The starting design is a 118-residue nanobody that sits against a bacterial TIGR02450 family Trp-rich protein, covering one of its loops and the strands beside it. All structures and effects on binding described here are computed estimates, and none has been tested by experiment.

Target sequence: MLPENAQAGVYLQSCHVNLLSPGIAMNRINPAKLHNSKWTAVNPIKREKHFLVSDIEFAEDGLVTSCKLEAIISKKLYSINWTELKNQEKWIQGWK

Starting nanobody: EVQLVESGGGLVQPGGSLTLSCAASGSTFSLFIMAWYRQAPGKKRELVAGIDIDGQTDYMDSVKGRFTISRDNAKNSVYLQMNSLRAEDTAVYYCAARPELQPLPAYWGQGTLVTVSS

Here is the predicted structure of the unmutated complex.
């Protein structure tokens, strides 16, 4: 099974990397510590670059059921799948 | 699902002009924030211009006054008029679409090359 998001750079149809390679970089996240964490978007639009996890909800088994990012400048709230923050091509931990 | 196809790139002399076009396929073009990015060899991809669903625009500082982004929702198209081109504008230009309810672009075109050279 090939992850399509890891192959998004391969939308140029020429680059295939071994997805089991130890060189795949992901942000390390403890979801219990996501609340109030700070994030930088790698490819922002409309100057919405810096974000805060302003709301997070957990099921009784500890799974995240809701994650909201707040854009710092606009105060807009976005509901996301928290695992998207693991992708270093989209997100950097901290406000950079 | 949206597919984006750029066109209009080419070779132009410094001081010249080009118009880039991006045709979108799919049903909800009017709901996307549209943007042009560029990537020069050896450099990170950078935002050049954006236009939201209400037609509000924003530009990187080095292209303000020279580039104009526009959209035509009836034609599912976005455009980048590039005037007073400089060698530093040489790059592959990418069209991107961000759904309004998402914080980042979800769809990208394959790019069109712009070369500014004598």

Residues are numbered sequentially along each chain, without an antibody numbering scheme. The target loop from Asn43 to Glu48 receives most of the contacts. Its hydrophobic Ile45 lies among the binder's Ala35 (CDR1), Tyr37 (framework), Arg98 and Pro105 (both CDR3). Binder Tyr37 also hydrogen-bonds to the backbone of target Asn43 and Pro44, while framework Trp108 rests against that asparagine.

The target loop continues with three charged residues, Lys46, Arg47 and Glu48, which form salt bridges with the binder's Asp52, Asp58 and Arg98, respectively. Next to the loop, CDR3 lays Pro103 and Leu104 on a largely hydrophobic patch around target Trp91. This design is the first running best, and each mutant is built from, and compared with, the running best of the moment.

The mutation A35Y, in CDR1, is predicted to diminish binding. Alanine meets target Ile45 with a single methyl group, whereas tyrosine brings a whole phenol ring to the same spot. The mutant cannot be placed reliably on the target, so its contacts are unknown, but crowding against the loop is a reasonable inference.

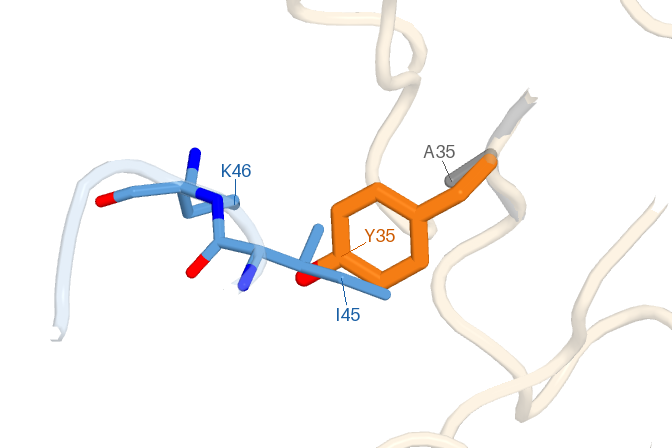
A35Y overlaid on the starting pose near target Ile45 and Lys46, with the old side chain in gray, the new one in orange and target residues in blue. These views use one predicted model apiece and draw its polar contacts as dashes; some don't hold up in repeat predictions, and the text doesn't count them.

With E100A, in CDR3, predicted affinity decreases. The glutamate only grazes target Tyr78, and the alanine mutant has no dependable pose, so direct contacts do not explain the result. An effect on the shape of CDR3 or on overall charge is possible.

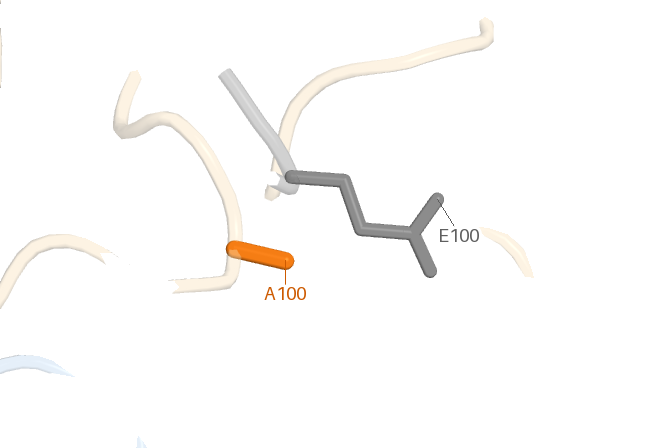
E100A overlaid on the starting pose, with no target residue close enough to be drawn.

The CDR2 mutant D52S comes out behind in the prediction. Binder Asp52 lies against target Lys46 and pairs with its positive charge. Serine can form hydrogen bonds, but it is shorter and neutral. Although the mutant's placement is uncertain, losing the salt bridge is the likely cost.

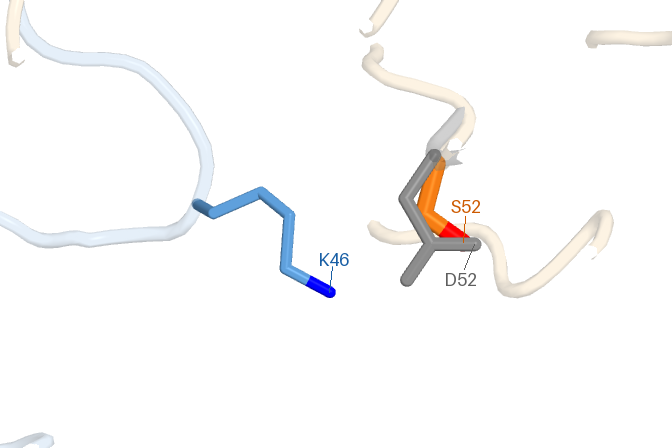
D52S overlaid on the starting pose, beside target Lys46.

A35V is expected to reduce affinity. On paper, valine is a natural partner for target Ile45, which the original alanine touches, yet no convincing complex emerges. Valine branches immediately next to the backbone, and its two extra methyl groups may be more than this space can hold.

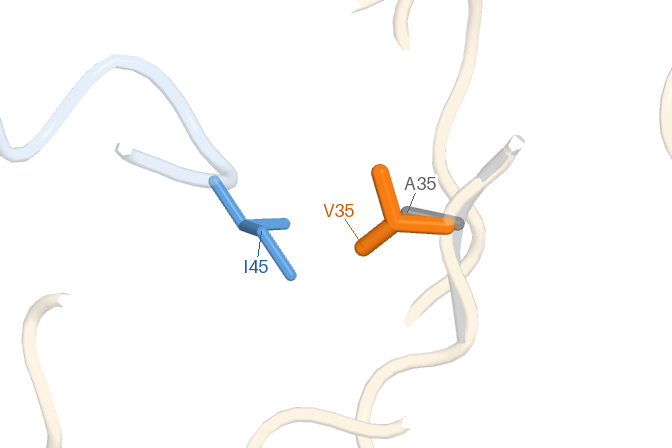
A35V overlaid on the starting pose, beside target Ile45.

The double mutant R98D/Q102I is predicted to bind more weakly. Binder Arg98 does three jobs: it leans on target Ile45, pairs with Glu48 and hydrogen-bonds to Tyr78. Binder Gln102, also in CDR3, merely brushes that tyrosine. Aspartate lacks arginine's reach and carries the same charge as target Glu48, which makes it the likelier culprit, but the new contacts are unresolved and the two mutations are not separated.

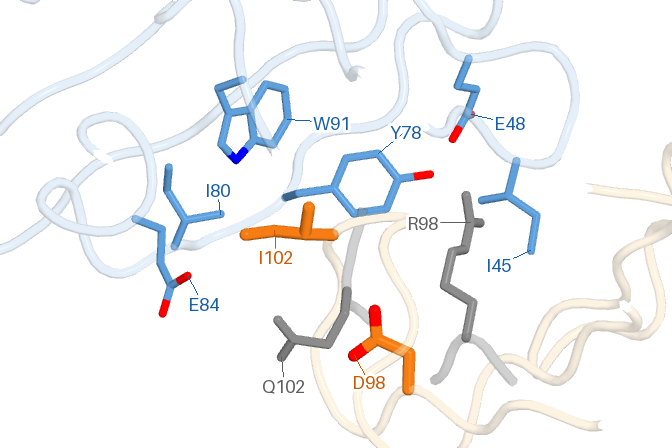
R98D/Q102I with target Ile45, Glu48, Tyr78, Ile80, Glu84 and Trp91.

Predicted affinity decreases with A35M. Methionine is unbranched and flexible, so it can often adapt where a ring or a branch cannot. Here it yields no trustworthy replacement for alanine's contact with target Ile45. Three larger side chains of different shapes all fall behind at this position, which suggests that size is the constraint.

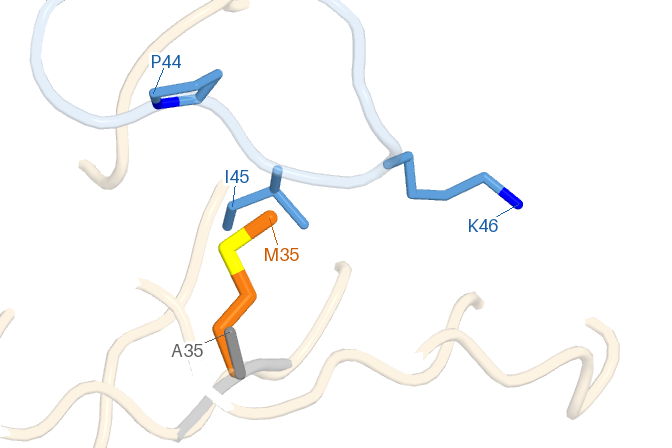
A35M overlaid on the starting pose, with target Pro44, Ile45 and Lys46.

P103Y, in CDR3, is predicted to diminish binding. The proline nestles among target Phe51, Tyr78, Ile80 and Trp91, and its compact ring is well suited to aromatic faces. Tyrosine is much larger and leaves the backbone freer to move. The model cannot settle on a pose for it, and either the fit or the loop conformation may suffer.

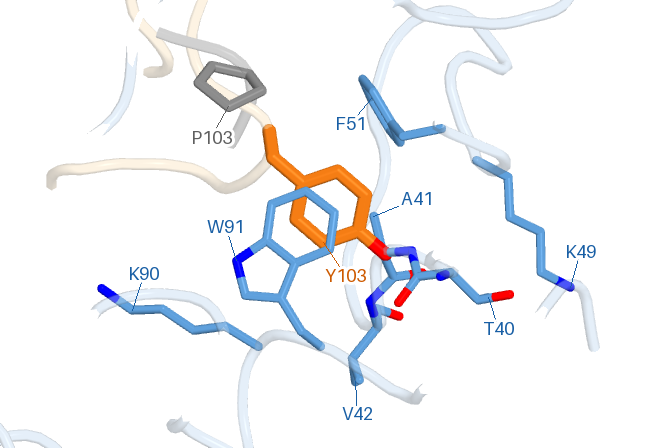
P103Y overlaid on the starting pose, among target residues including Ala41, Phe51, Lys90 and Trp91.

The pair D58Y/P105N comes out behind in the prediction. In the running best, Asp58 of CDR2 forms a salt bridge with target Arg47, and Pro105 of CDR3 presses against target Ile45. The mutations remove the charge from the first site and put a polar amide at the second. Either could matter, and the modeled complex is too uncertain to say which does.

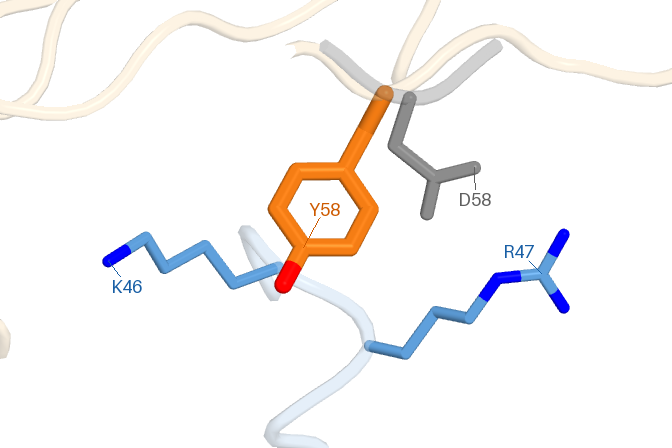
The D58Y mutation with target Lys46 and Arg47.

L101G/L104F, both in CDR3, is expected to reduce affinity. Binder Leu101 has only a glancing contact with target Tyr78, while Leu104 lies on target Lys90 and Trp91. Glycine may loosen the loop, and a rigid phenyl ring may fit less well than leucine. Without a reliable structure for the mutant, both remain conjectures.

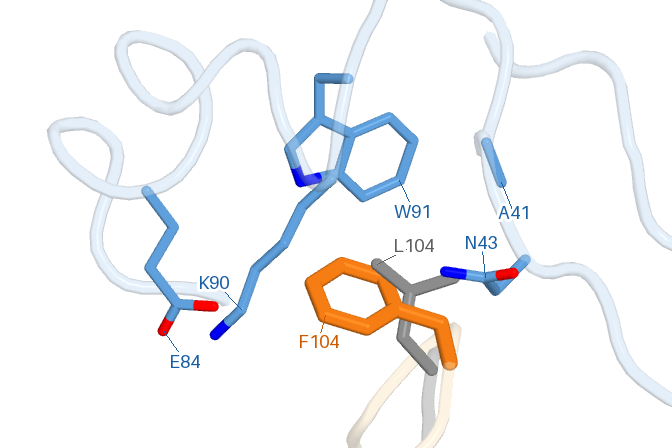
The L104F mutation with target Ala41, Asn43, Glu84, Lys90 and Trp91.

The R98Y mutant is predicted to bind more weakly. Tyrosine could in principle cover a hydrophobic side chain and donate a hydrogen bond, as arginine does with target Ile45 and Tyr78, but it cannot form the salt bridge to Glu48. Its actual contacts are undetermined. This single mutation shows that the arginine matters to the prediction, probably through its charge and flexible reach.

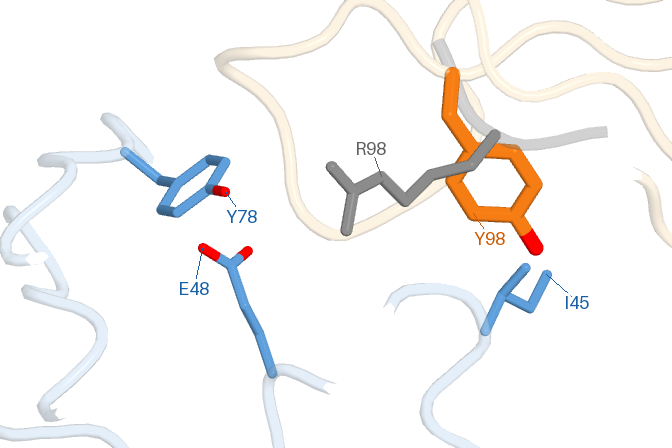
R98Y with target Ile45, Glu48 and Tyr78.

With D52H/Q102N, predicted affinity decreases. Histidine is mostly neutral and so is a poor substitute for the carboxylate facing target Lys46. Asparagine simply shortens an amide side chain that hardly reaches target Tyr78. No clear binding arrangement is found, and the mutations come together, but the result agrees with D52S in suggesting a need for negative charge at binder position 52.

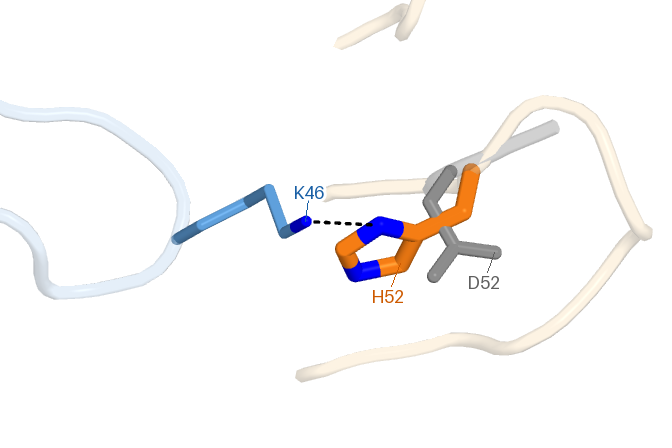
The D52H mutation beside target Lys46.

D58G/Q102L is predicted to diminish binding. Glycine removes the side chain that pairs with target Arg47 and makes the backbone more flexible, while leucine puts a hydrophobic group at the fringe of the interface near target Tyr78. The mutant's pose is in doubt. Because Asp58 again changes together with another binder residue, the loss cannot be assigned to its salt bridge.

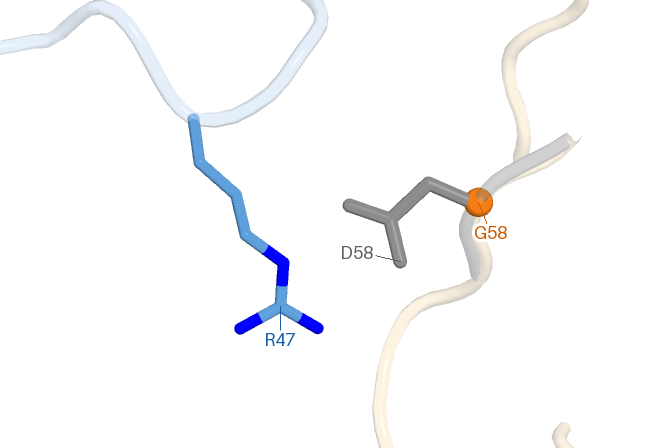
The D58G mutation overlaid on the starting pose, beside target Arg47.

The prediction puts R98I/L104D behind the running best. Isoleucine might still touch target Ile45, but it cannot reproduce arginine's polar links to Glu48 and Tyr78. Aspartate might seem a good match for target Lys90, yet it gives up the hydrocarbon surface that leucine offers to both Lys90 and Trp91. The model supports no definite new contacts, and both mutations could contribute.

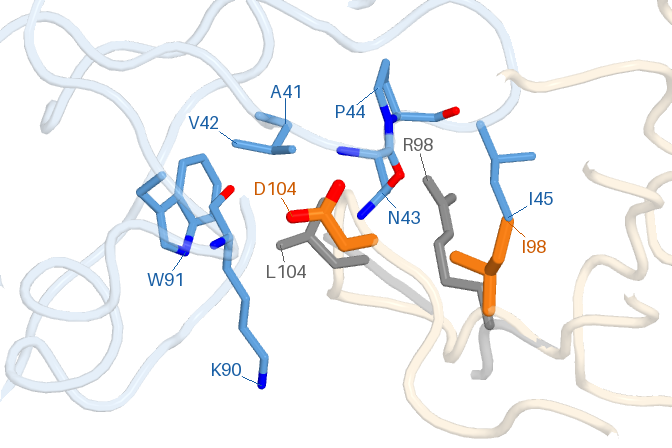
R98I/L104D overlaid on the starting pose, with target residues including Asn43, Ile45, Lys90 and Trp91.

P105F is expected to reduce affinity. The proline forms part of the binder's wall around target Ile45 and also restricts the CDR3 backbone. Phenylalanine keeps the site hydrophobic, but adds bulk and lifts that restriction. Either change could explain why the mutant does not dock convincingly.

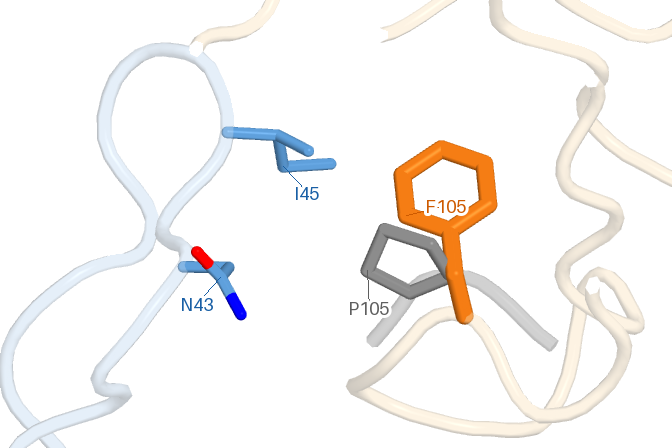
P105F with target Asn43 and Ile45.

The mutant L101Y is predicted to bind more weakly. The leucine scarcely meets target Tyr78, and the tyrosine's position in the complex is uncertain, so the contacts offer no explanation. As with E100A, a CDR3 residue with little direct contact is not necessarily free to change.

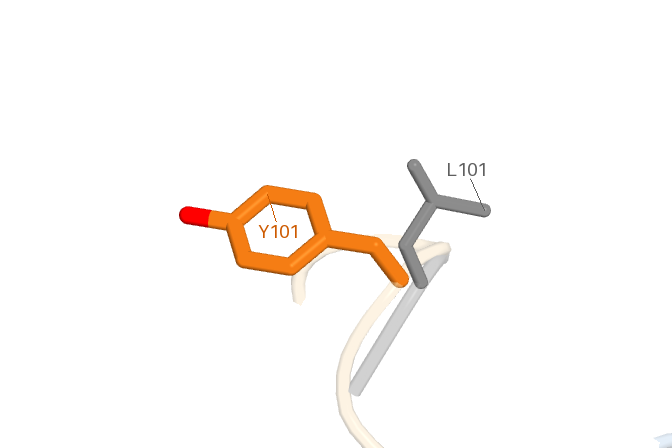
L101Y, with no target residue near enough to be shown.

P105I comes out behind in the prediction. Isoleucine is smaller than phenylalanine and chemically matches target Ile45, the proline's partner, but it too gives no well-defined complex. Taken together, the mutants at this position suggest that proline's compact shape or backbone constraint counts for more than hydrophobicity alone.

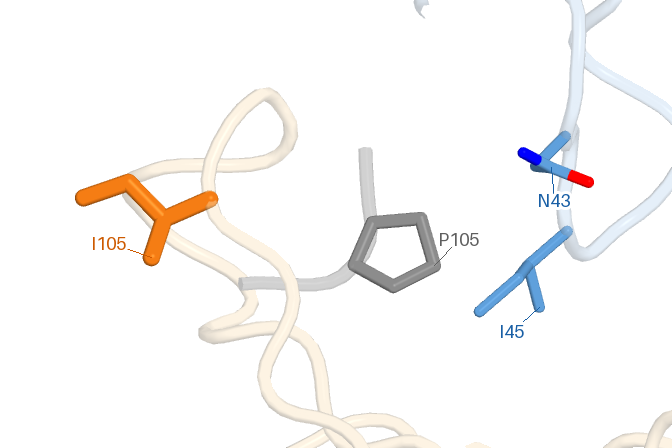
P105I overlaid on the starting pose, with target Asn43 and Ile45.

The mutation I33L, in CDR1, is predicted to boost binding greatly. Both isoleucine and leucine lie against target Lys46. Binder Asp52 loses its close packing with that lysine but keeps the salt bridge, so the contacts do not account for a gain this large. One possibility is that moving the branch one carbon away from the backbone lets CDR1 sit more comfortably against the target loop. I33L is carried forward in the new running best.

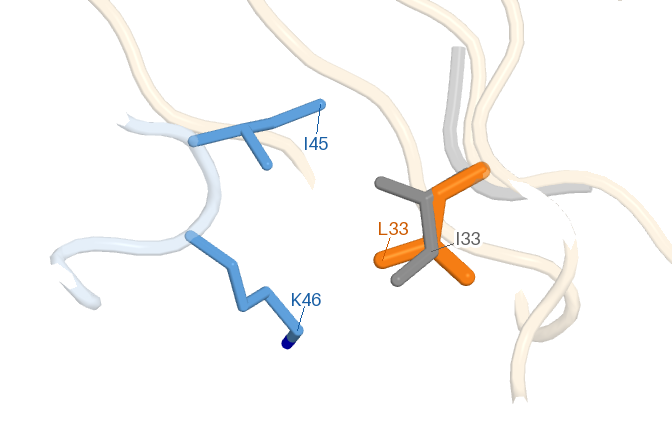
I33L with target Ile45 and Lys46.

With L33D/Q102T, predicted affinity increases. Aspartate only skims target Ile45 and Lys46, where leucine rested against the lysine, and threonine stays as marginal to target Tyr78 as glutamine was. Elsewhere, binder Asp52 regains its packing against target Lys46, and binder Asp58 loses its salt bridge with target Arg47.

Aspartate, like leucine, has no branch at its first side-chain carbon, and its negative charge may suit the nearby lysine even without a direct salt bridge. This is an inference, since neither mutation is tested alone. Both are kept, and this mutant becomes the running best.

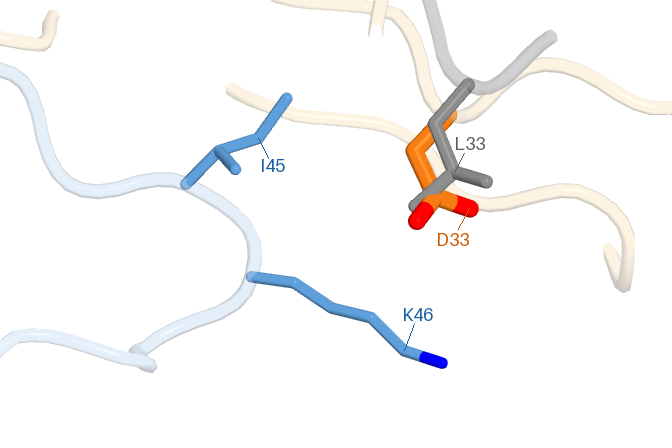
The L33D mutation with target Ile45 and Lys46.

R98L/P103V is expected to reduce affinity sharply. In the running best, binder Arg98 lies close to the like charge of target Lys46 while retaining its contacts with Ile45, Glu48 and Tyr78. Leucine would remove that repulsion, but also the salt bridge and hydrogen bond. Valine, meanwhile, replaces the proline ring seated among target Phe51, Tyr78, Ile80 and Trp91. No credible pose remains, plausibly because two central contact residues change at once, though their shares are unknown.

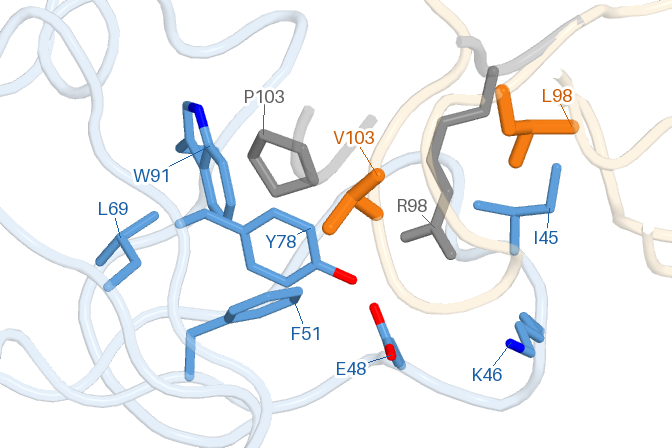
R98L/P103V overlaid on the running best's pose, with target residues including Ile45, Lys46, Glu48, Phe51, Tyr78 and Trp91.

The best design in the series carries I33D/Q102T relative to the start. It comes out far ahead of the starting design in the prediction, and its interface is modeled with moderate confidence.

Final nanobody: EVQLVESGGGLVQPGGSLTLSCAASGSTFSLFDMAWYRQAPGKKRELVAGIDIDGQTDYMDSVKGRFTISRDNAKNSVYLQMNSLRAEDTAVYYCAARPELTPLPAYWGQGTLVTVSS

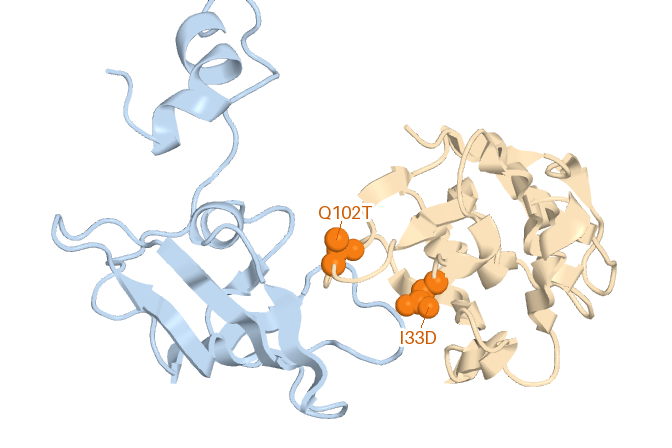
The whole final complex, with the target in pale blue, the binder in pale orange and the side chains changed by I33D/Q102T as orange spheres.

Against this target, the predictions favor a binder that fits closely around Ile45 and complements the charges next to it. On the binder, that means a small alanine at 35, proline at 105, a negative aspartate at 52 for target Lys46, and a long, positive arginine at 98 for target Glu48 and Tyr78. The patch around target Trp91 is best served by the binder's compact Pro103 and aliphatic Leu104, although the leucine is only varied in double mutants. Framework Tyr37 and Trp108 contact target Asn43 in both the starting and final models, but no mutant tests them.

The predicted gains involve binder position 33, where leucine is much preferred to isoleucine, and aspartate together with Thr102 does better still. The salt bridge to target Arg47 appears dispensable, since the best design keeps Asp58 without forming it. The predictions argue against adding bulk at binder position 35, replacing either proline at 103 or 105, removing the charges at 52 and 98, and assuming that the lightly contacting Glu100 and Leu101 can be changed at no cost.